Side-chain swaps in a minibinder against TsaE

The target was the tRNA threonylcarbamoyladenosine biosynthesis protein TsaE.

Target sequence: MSKYEITTNSSEETQRLSEKLGGLVGAQDVIILEGDLGAGKTTFTKGLAKGLGVKRVVNSPTFNIIKEYKGRLPLYHMDVYRLAESEEDLGFDEYFYGEGITVVEWAHLIEAFLPNEKLQISLFHAGDDTRKIVLEPIGDRYIRLCEELLQDESTSN

Starting binder sequence: EIKVPITIQLPKDGKKEEILRVVVAGDIIINNIITIDENQEVEVNALARNAKTGELYFVHTFQEEEEDGITVFVFVKDKNGKKLVTLILIFKR

Modelled complex:
Amino acid sequence: MSKYEITTNSSEETQRLSEKLGGLVGAQDVIILEGDLGAGKTTFTKGLAKGLGVKRVVNSPTFNIIKEYKGRLPLYHMDVYRLAESEEDLGFDEYFYGEGITVVEWAHLIEAFLPNEKLQISLFHAGDDTRKIVLEPIGDRYIRLCEELLQDESTSN
Amino acid sequence: EIKVPITIQLPKDGKKEEILRVVVAGDIIINNIITIDENQEVEVNALARNAKTGELYFVHTFQEEEEDGITVFVFVKDKNGKKLVTLILIFKR
């Protein structure tokens, strides 16, 4: 139903947004993270992890399919690029319906195995350090999550 | 599932990068790129494949901080999500 657009003018603003989101996510939340090269996916993920209280340095899971981080909840950072030709269920439900929150990159490669309800986040360049962040909630949970995230955004301390 | 504990001494000073290759049950090759920085932070990137077919296995890593070190779990799973191997990499100070 709803689609939200946010503009950030620095990596710090992007991280503050994702940090706020990290404070709001709960178990079994699934976030699909999309973006062009250099659009800020790593910056966004680092802020999200910070909001979850993750203390480790968060890096791309490109070699590992999943890197798990310990925070307020487990963070499962999933990159399914290496599964492109498999099209097989590799036990993704263990993560999607487990105890933590999952962030998925390259999610279209496993579209058949994704939960019906999820939060899609797309990051776009908008010049210099400016980014356009598009939030597309699918399901009532994620609509409420987006509403909470964006509540008083312009007046946040 | 096969559990393989391996103890690794953290360097006293400076950085270290090494590749740890583990072969399990003759067929499962797990290559671990281990990076240890000057702050003794550990990163493990692992790739697991079948030695005969070259097929890649599903890898899930998890790291826990200990008082005297760091433990990194490398879970290697088959196509149904069943754990085949767990490497338990124990980095001691």

The structures and binding effects described here, however plausible, were computed rather than measured.

Variant 1. Binding to the target was examined for E43→D, and the prediction was a gain over the starting design. On binder strand 4, the shorter acid lost a hydrogen bond to target N59 but still touched it and kept the salt bridge to target K67. Nearby, binder N45 left target F63 and hydrogen-bonded to the backbone of target T62, perhaps reflecting a closer fit. This became the working design.

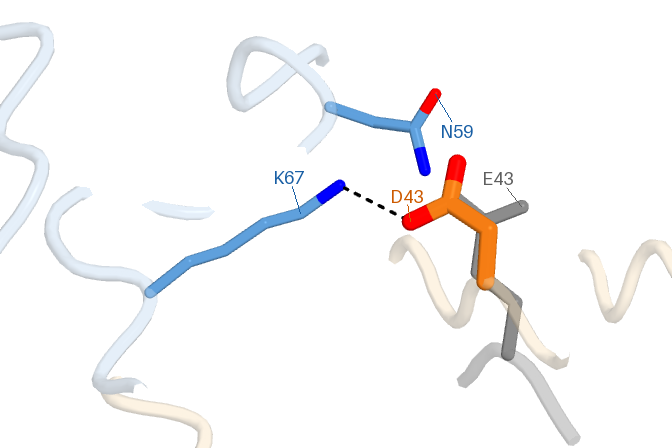
E43→D near target N59 and K67, with the old side chain gray, the new one orange and target residues blue. Here and below, any dashes link polar atoms that lie close in one sampled model; the description keeps to bonds found in a majority of the models.

Variant 2. Predicted affinity after V59→Y was reduced. Valine, on binder strand 5, had paired backbone to backbone with target I65 and I66. Tyrosine reached target F63, N64 and I65 but gave up that pairing, suggesting that the ring's contacts could not replace the bonds between strands.

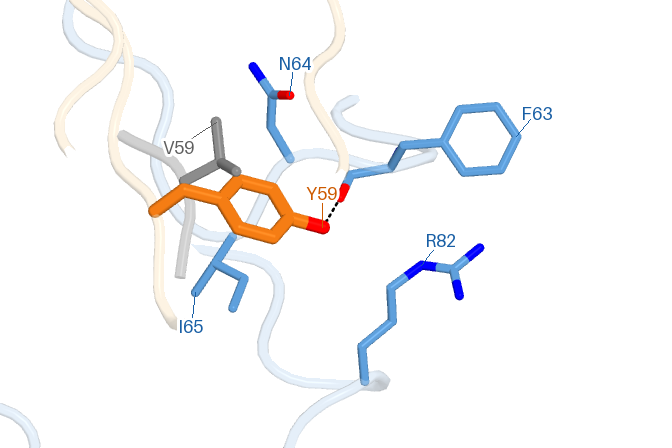
V59→Y near target F63, N64, I65 and R82.

Variant 3. Adding V44→S/H60→N was expected to make binding far weaker. Binder V44 had made a backbone hydrogen bond to target N64, while binder H60 had rested against target I66 and hydrogen-bonded to E68 and Y95. The variant could not be placed reliably on the target, and neither swap could be singled out.

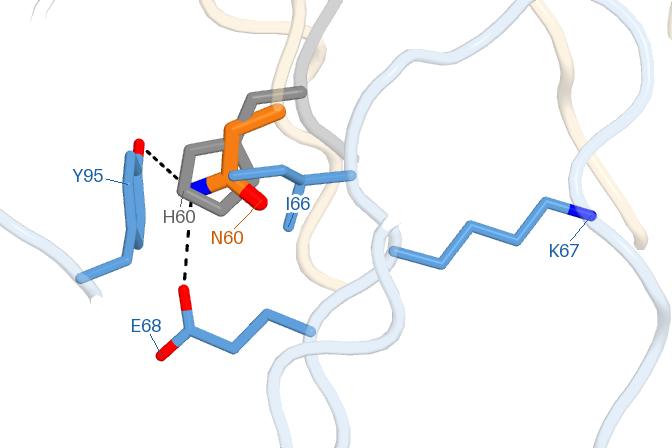
H60→N near target I66, K67, E68 and Y95.

Variant 4. If T61→H were made, modelled binding would probably be severely compromised. Threonine, on strand 5, had hydrogen-bonded to target N64 and paired its backbone with target I66 and E68. No dependable complex emerged with histidine, whose ring may have fitted poorly beside the paired strands.

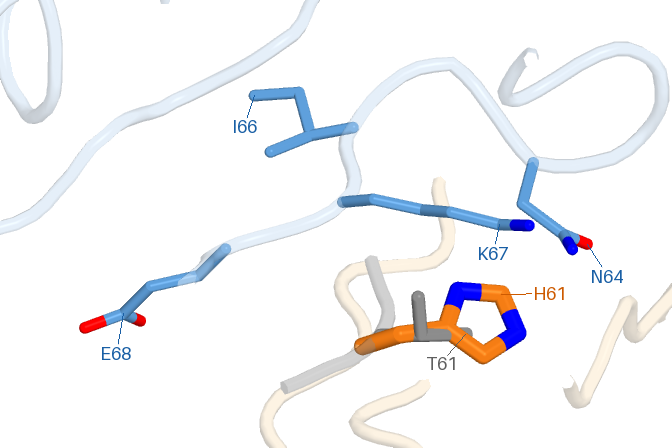
T61→H near target N64, I66, K67 and E68.

Variant 5. As a result of F58→M/T61→I, much predicted affinity was lost. The swaps removed an aromatic ring lying against target I65 and L90 and a hydroxyl near target N64. Either could have mattered, since the new binding arrangement was uncertain.

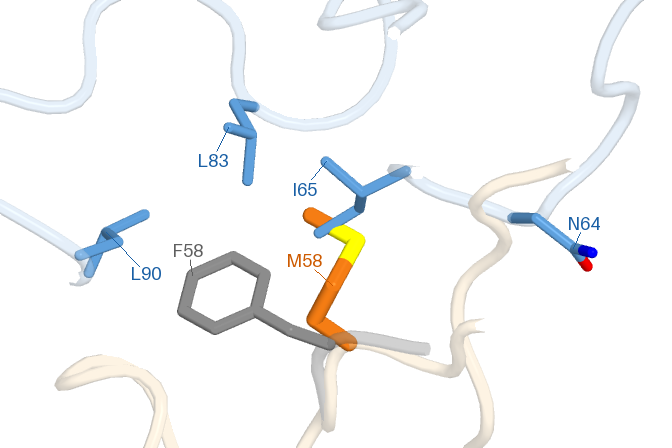
F58→M, overlaid on the working design's pose, near target N64, I65, L83 and L90.

Variant 6. For N45→W, computed binding showed a loss relative to the working design. Asparagine, on strand 4, had hydrogen-bonded to target K67 and the backbone of T62. Tryptophan instead bonded to the backbone of target S60 and leaned on F63 and K67, while binder L47 lost touch with target F63. The small amide seemed better suited to this loop.

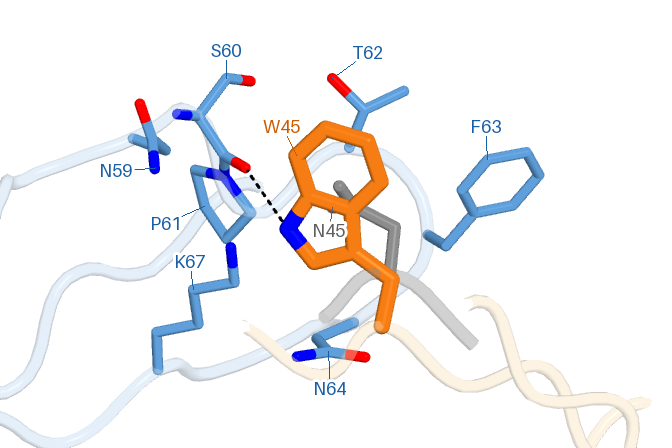
N45→W near target S60, T62, F63 and K67.

Variant 7. Affinity after A46→K/F62→R was predicted to fall. On strand 5, arginine added a salt bridge to target E68, which phenylalanine had only rested against. On strand 4, however, lysine merely grazed target F63, and alanine's backbone hydrogen bond to target N64 disappeared. The binder also shifted, which may have outweighed the new charge pair.

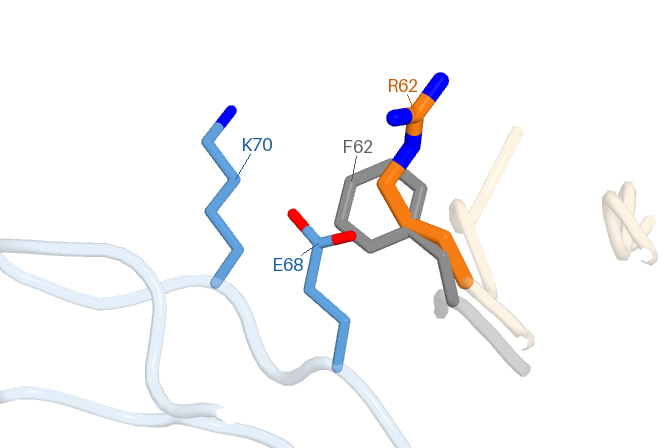
F62→R near target E68 and K70.

Variant 8. Adding F58→W/T61→E was predicted to tighten binding. Tryptophan kept the contacts with target I65 and L90 and extended across the hydrophobic I66, L83 and F92. Glutamate exchanged the hydrogen bond to target N64 for a salt bridge with target R56, preserving its backbone pairing. This comparison could not divide the credit, and both swaps entered the working design.

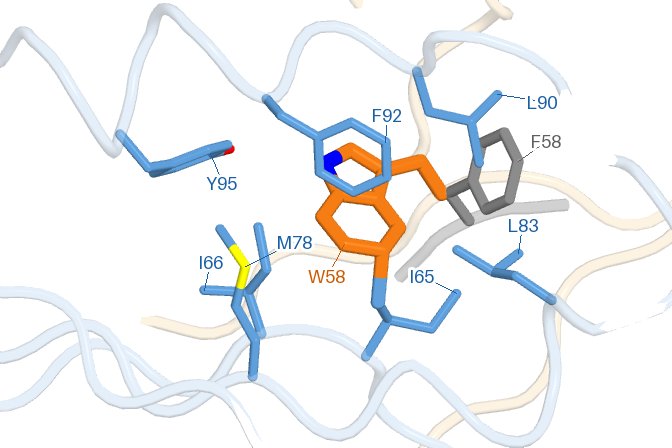
F58→W near target I65, I66, L83, L90 and F92.

Variant 9. With H60→L/K79→Y, modelled binding would probably be badly compromised. Leucine touched target I66 but could not supply histidine's hydrogen bonds to target E68 and Y95. In a binder loop, tyrosine lay against target E88 and L90, replacing lysine's salt bridge to E88. Both swaps traded polar bonds for packing, apparently a poor exchange overall.

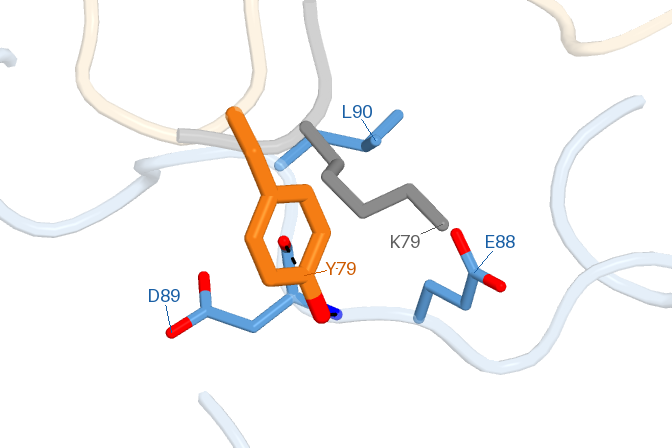
K79→Y near target E88, D89 and L90.

Variant 10. As a result of I33→W/H60→G, computed affinity dropped sharply. Tryptophan, on strand 3, met target F63 as isoleucine had. Glycine only brushed target I65 and I66 and abandoned E68 and Y95. Removing histidine looked the likelier cause, although it was not tested alone.

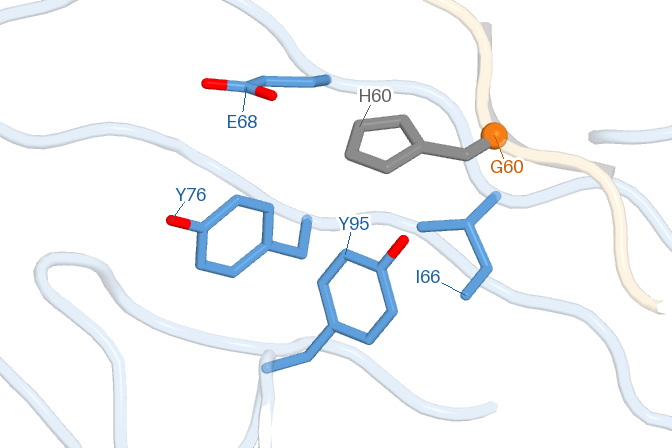
H60→G near target I66, E68, Y76 and Y95.

Variant 11. Binding was examined for the reversal E61→T, and a loss was predicted. Threonine recovered its hydrogen bond to target N64 and kept the backbone pairing, but surrendered the salt bridge to target R56. Because binder W58 stayed in place, this isolated a benefit of glutamate, plausibly its charge.

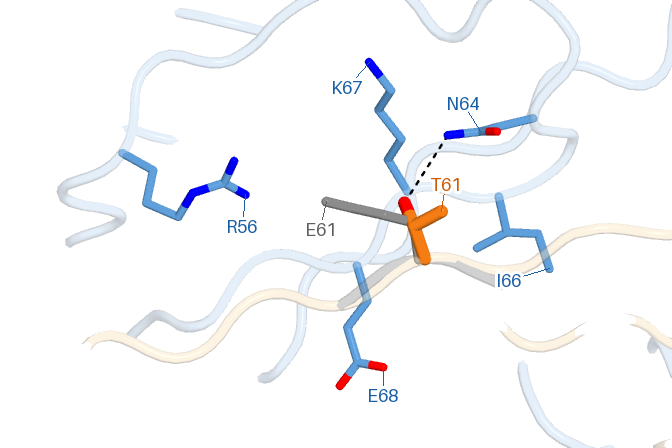
E61→T near target R56, N64, I66 and E68.

Variant 12. Expected affinity after E61→K/K77→Y was greatly reduced. The first swap put a positive charge where the binder had paired with target R56. The second removed a strand 6 lysine that had formed a salt bridge with target E94 and a hydrogen bond with Y95. Poorer charge matching was a reasonable explanation, but there was no trustworthy complex to inspect.

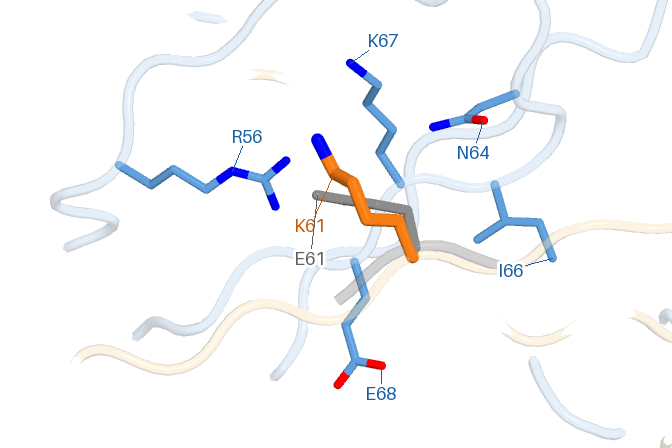
E61→K, overlaid on the working design's pose, near target R56, N64, I66 and E68.

Variant 13. Adding I33→S was expected to weaken binding. Isoleucine had nestled against the ring of target F63, whereas the small, polar serine found no lasting partner. A salt bridge appeared between binder E64 and target K70, but binder E55 also came near the like-charged target E88. Lost hydrophobic contact probably contributed to the decline.

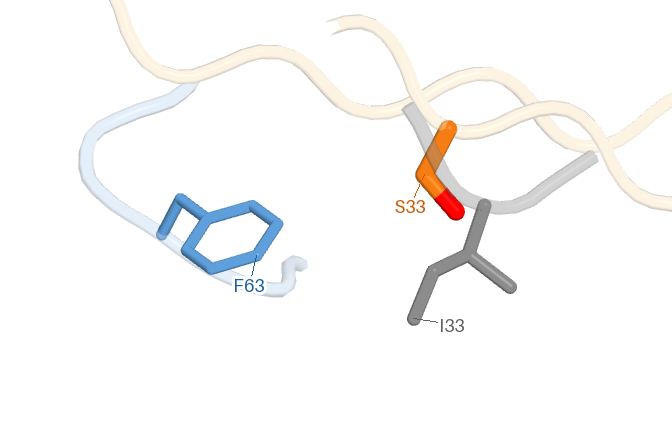
I33→S near target F63.

Variant 14. If W58→L were made, modelled binding would probably be improved. Leucine let go of target I65 and L83, kept I66, L90 and F92, and added Y95. Binder F62 also gained contact with target K70, while binder K79 lost its salt bridge to target E88. Fit seemed to matter more than bulk in this hydrophobic patch, and the swap joined the working design.

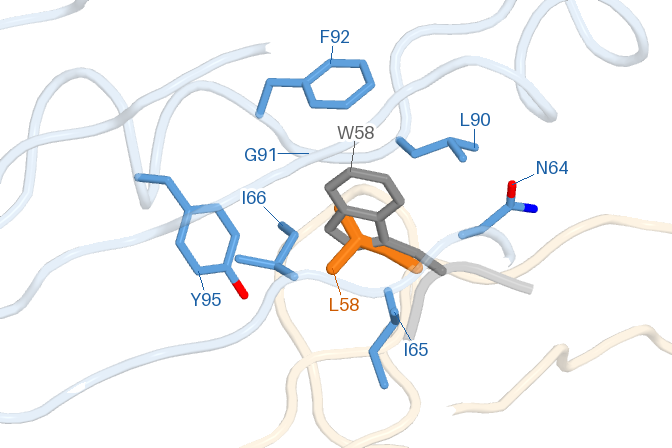
W58→L near target I65, I66, L90, F92 and Y95.

Variant 15. As a result of L56→V/H60→Q, predicted affinity was lost. Binder loop position 56 only skimmed the target with either side chain. Glutamine kept the hydrogen bonds to target E68 and Y95 but lacked histidine's close packing against E68. This hinted that the ring itself was useful, though the accompanying swap left doubt.

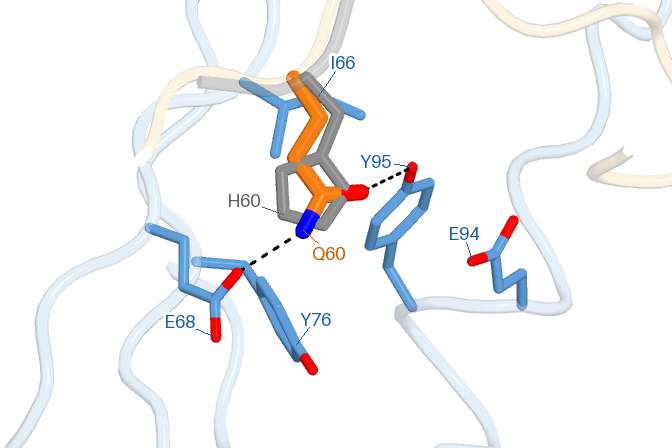
H60→Q near target I66, E68 and Y95.

Variant 16. For E55→R, computed binding showed parity with the working design. Neither side chain made a persistent target contact from this binder loop, which probably explained why even a charge reversal mattered so little. The swap was not kept.

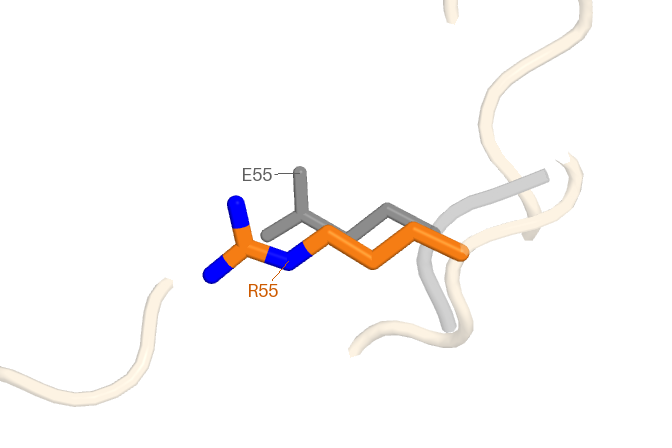
E55→R, with no target residue close enough to be drawn.

Variant 17. Predicted affinity after E61→I was much lower. Glutamate had formed a salt bridge with target R56, touched I65 and paired its backbone with I66 and E68. With isoleucine, the binder's placement became unreliable. Since the similarly branched threonine had been tolerated better, the loss of polarity seemed a likelier cause than branching.

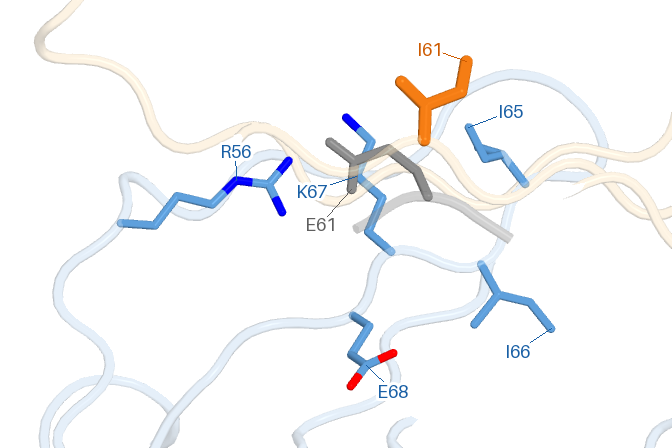
E61→I, overlaid on the working design's pose, near target R56, I65, I66 and E68.

The best design overall was variant 14, which carried E43→D/F58→L/T61→E relative to the start and was predicted to bind far better, with a confidently modelled interface.

Final binder sequence: EIKVPITIQLPKDGKKEEILRVVVAGDIIINNIITIDENQEVDVNALARNAKTGELYLVHEFQEEEEDGITVFVFVKDKNGKKLVTLILIFKR

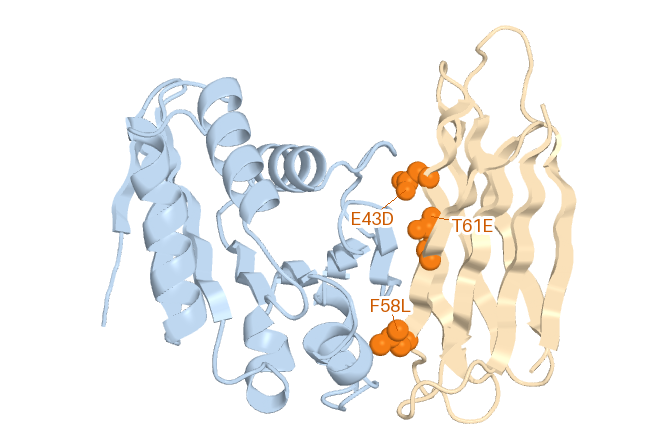
The final complex, with the target pale blue, the binder pale orange and side chains that differ from the start as orange spheres.

The predictions favored a binder whose strand 5 paired with the target backbone at I66 and E68. Along that strand, they preferred leucine at 58 for the hydrophobic patch of target I66, L90, F92 and Y95, a compact valine at 59, and glutamate at 61 opposite target R56. Histidine at 60 appeared to suit target E68 and Y95, since every replacement fared worse, though each came with another swap.

Around that strand, the favored binder offered a short acid at 43 for target K67, a small amide at 45 for target T62 and K67, and a hydrophobic side chain at 33 for target F63. It also kept lysine at 77 beside target E94, a pairing never tested alone. The predictions argued against large aromatic rings at binder positions 45 and 59, histidine or isoleucine at 61, and giving up backbone pairing or well-placed polar bonds for extra packing.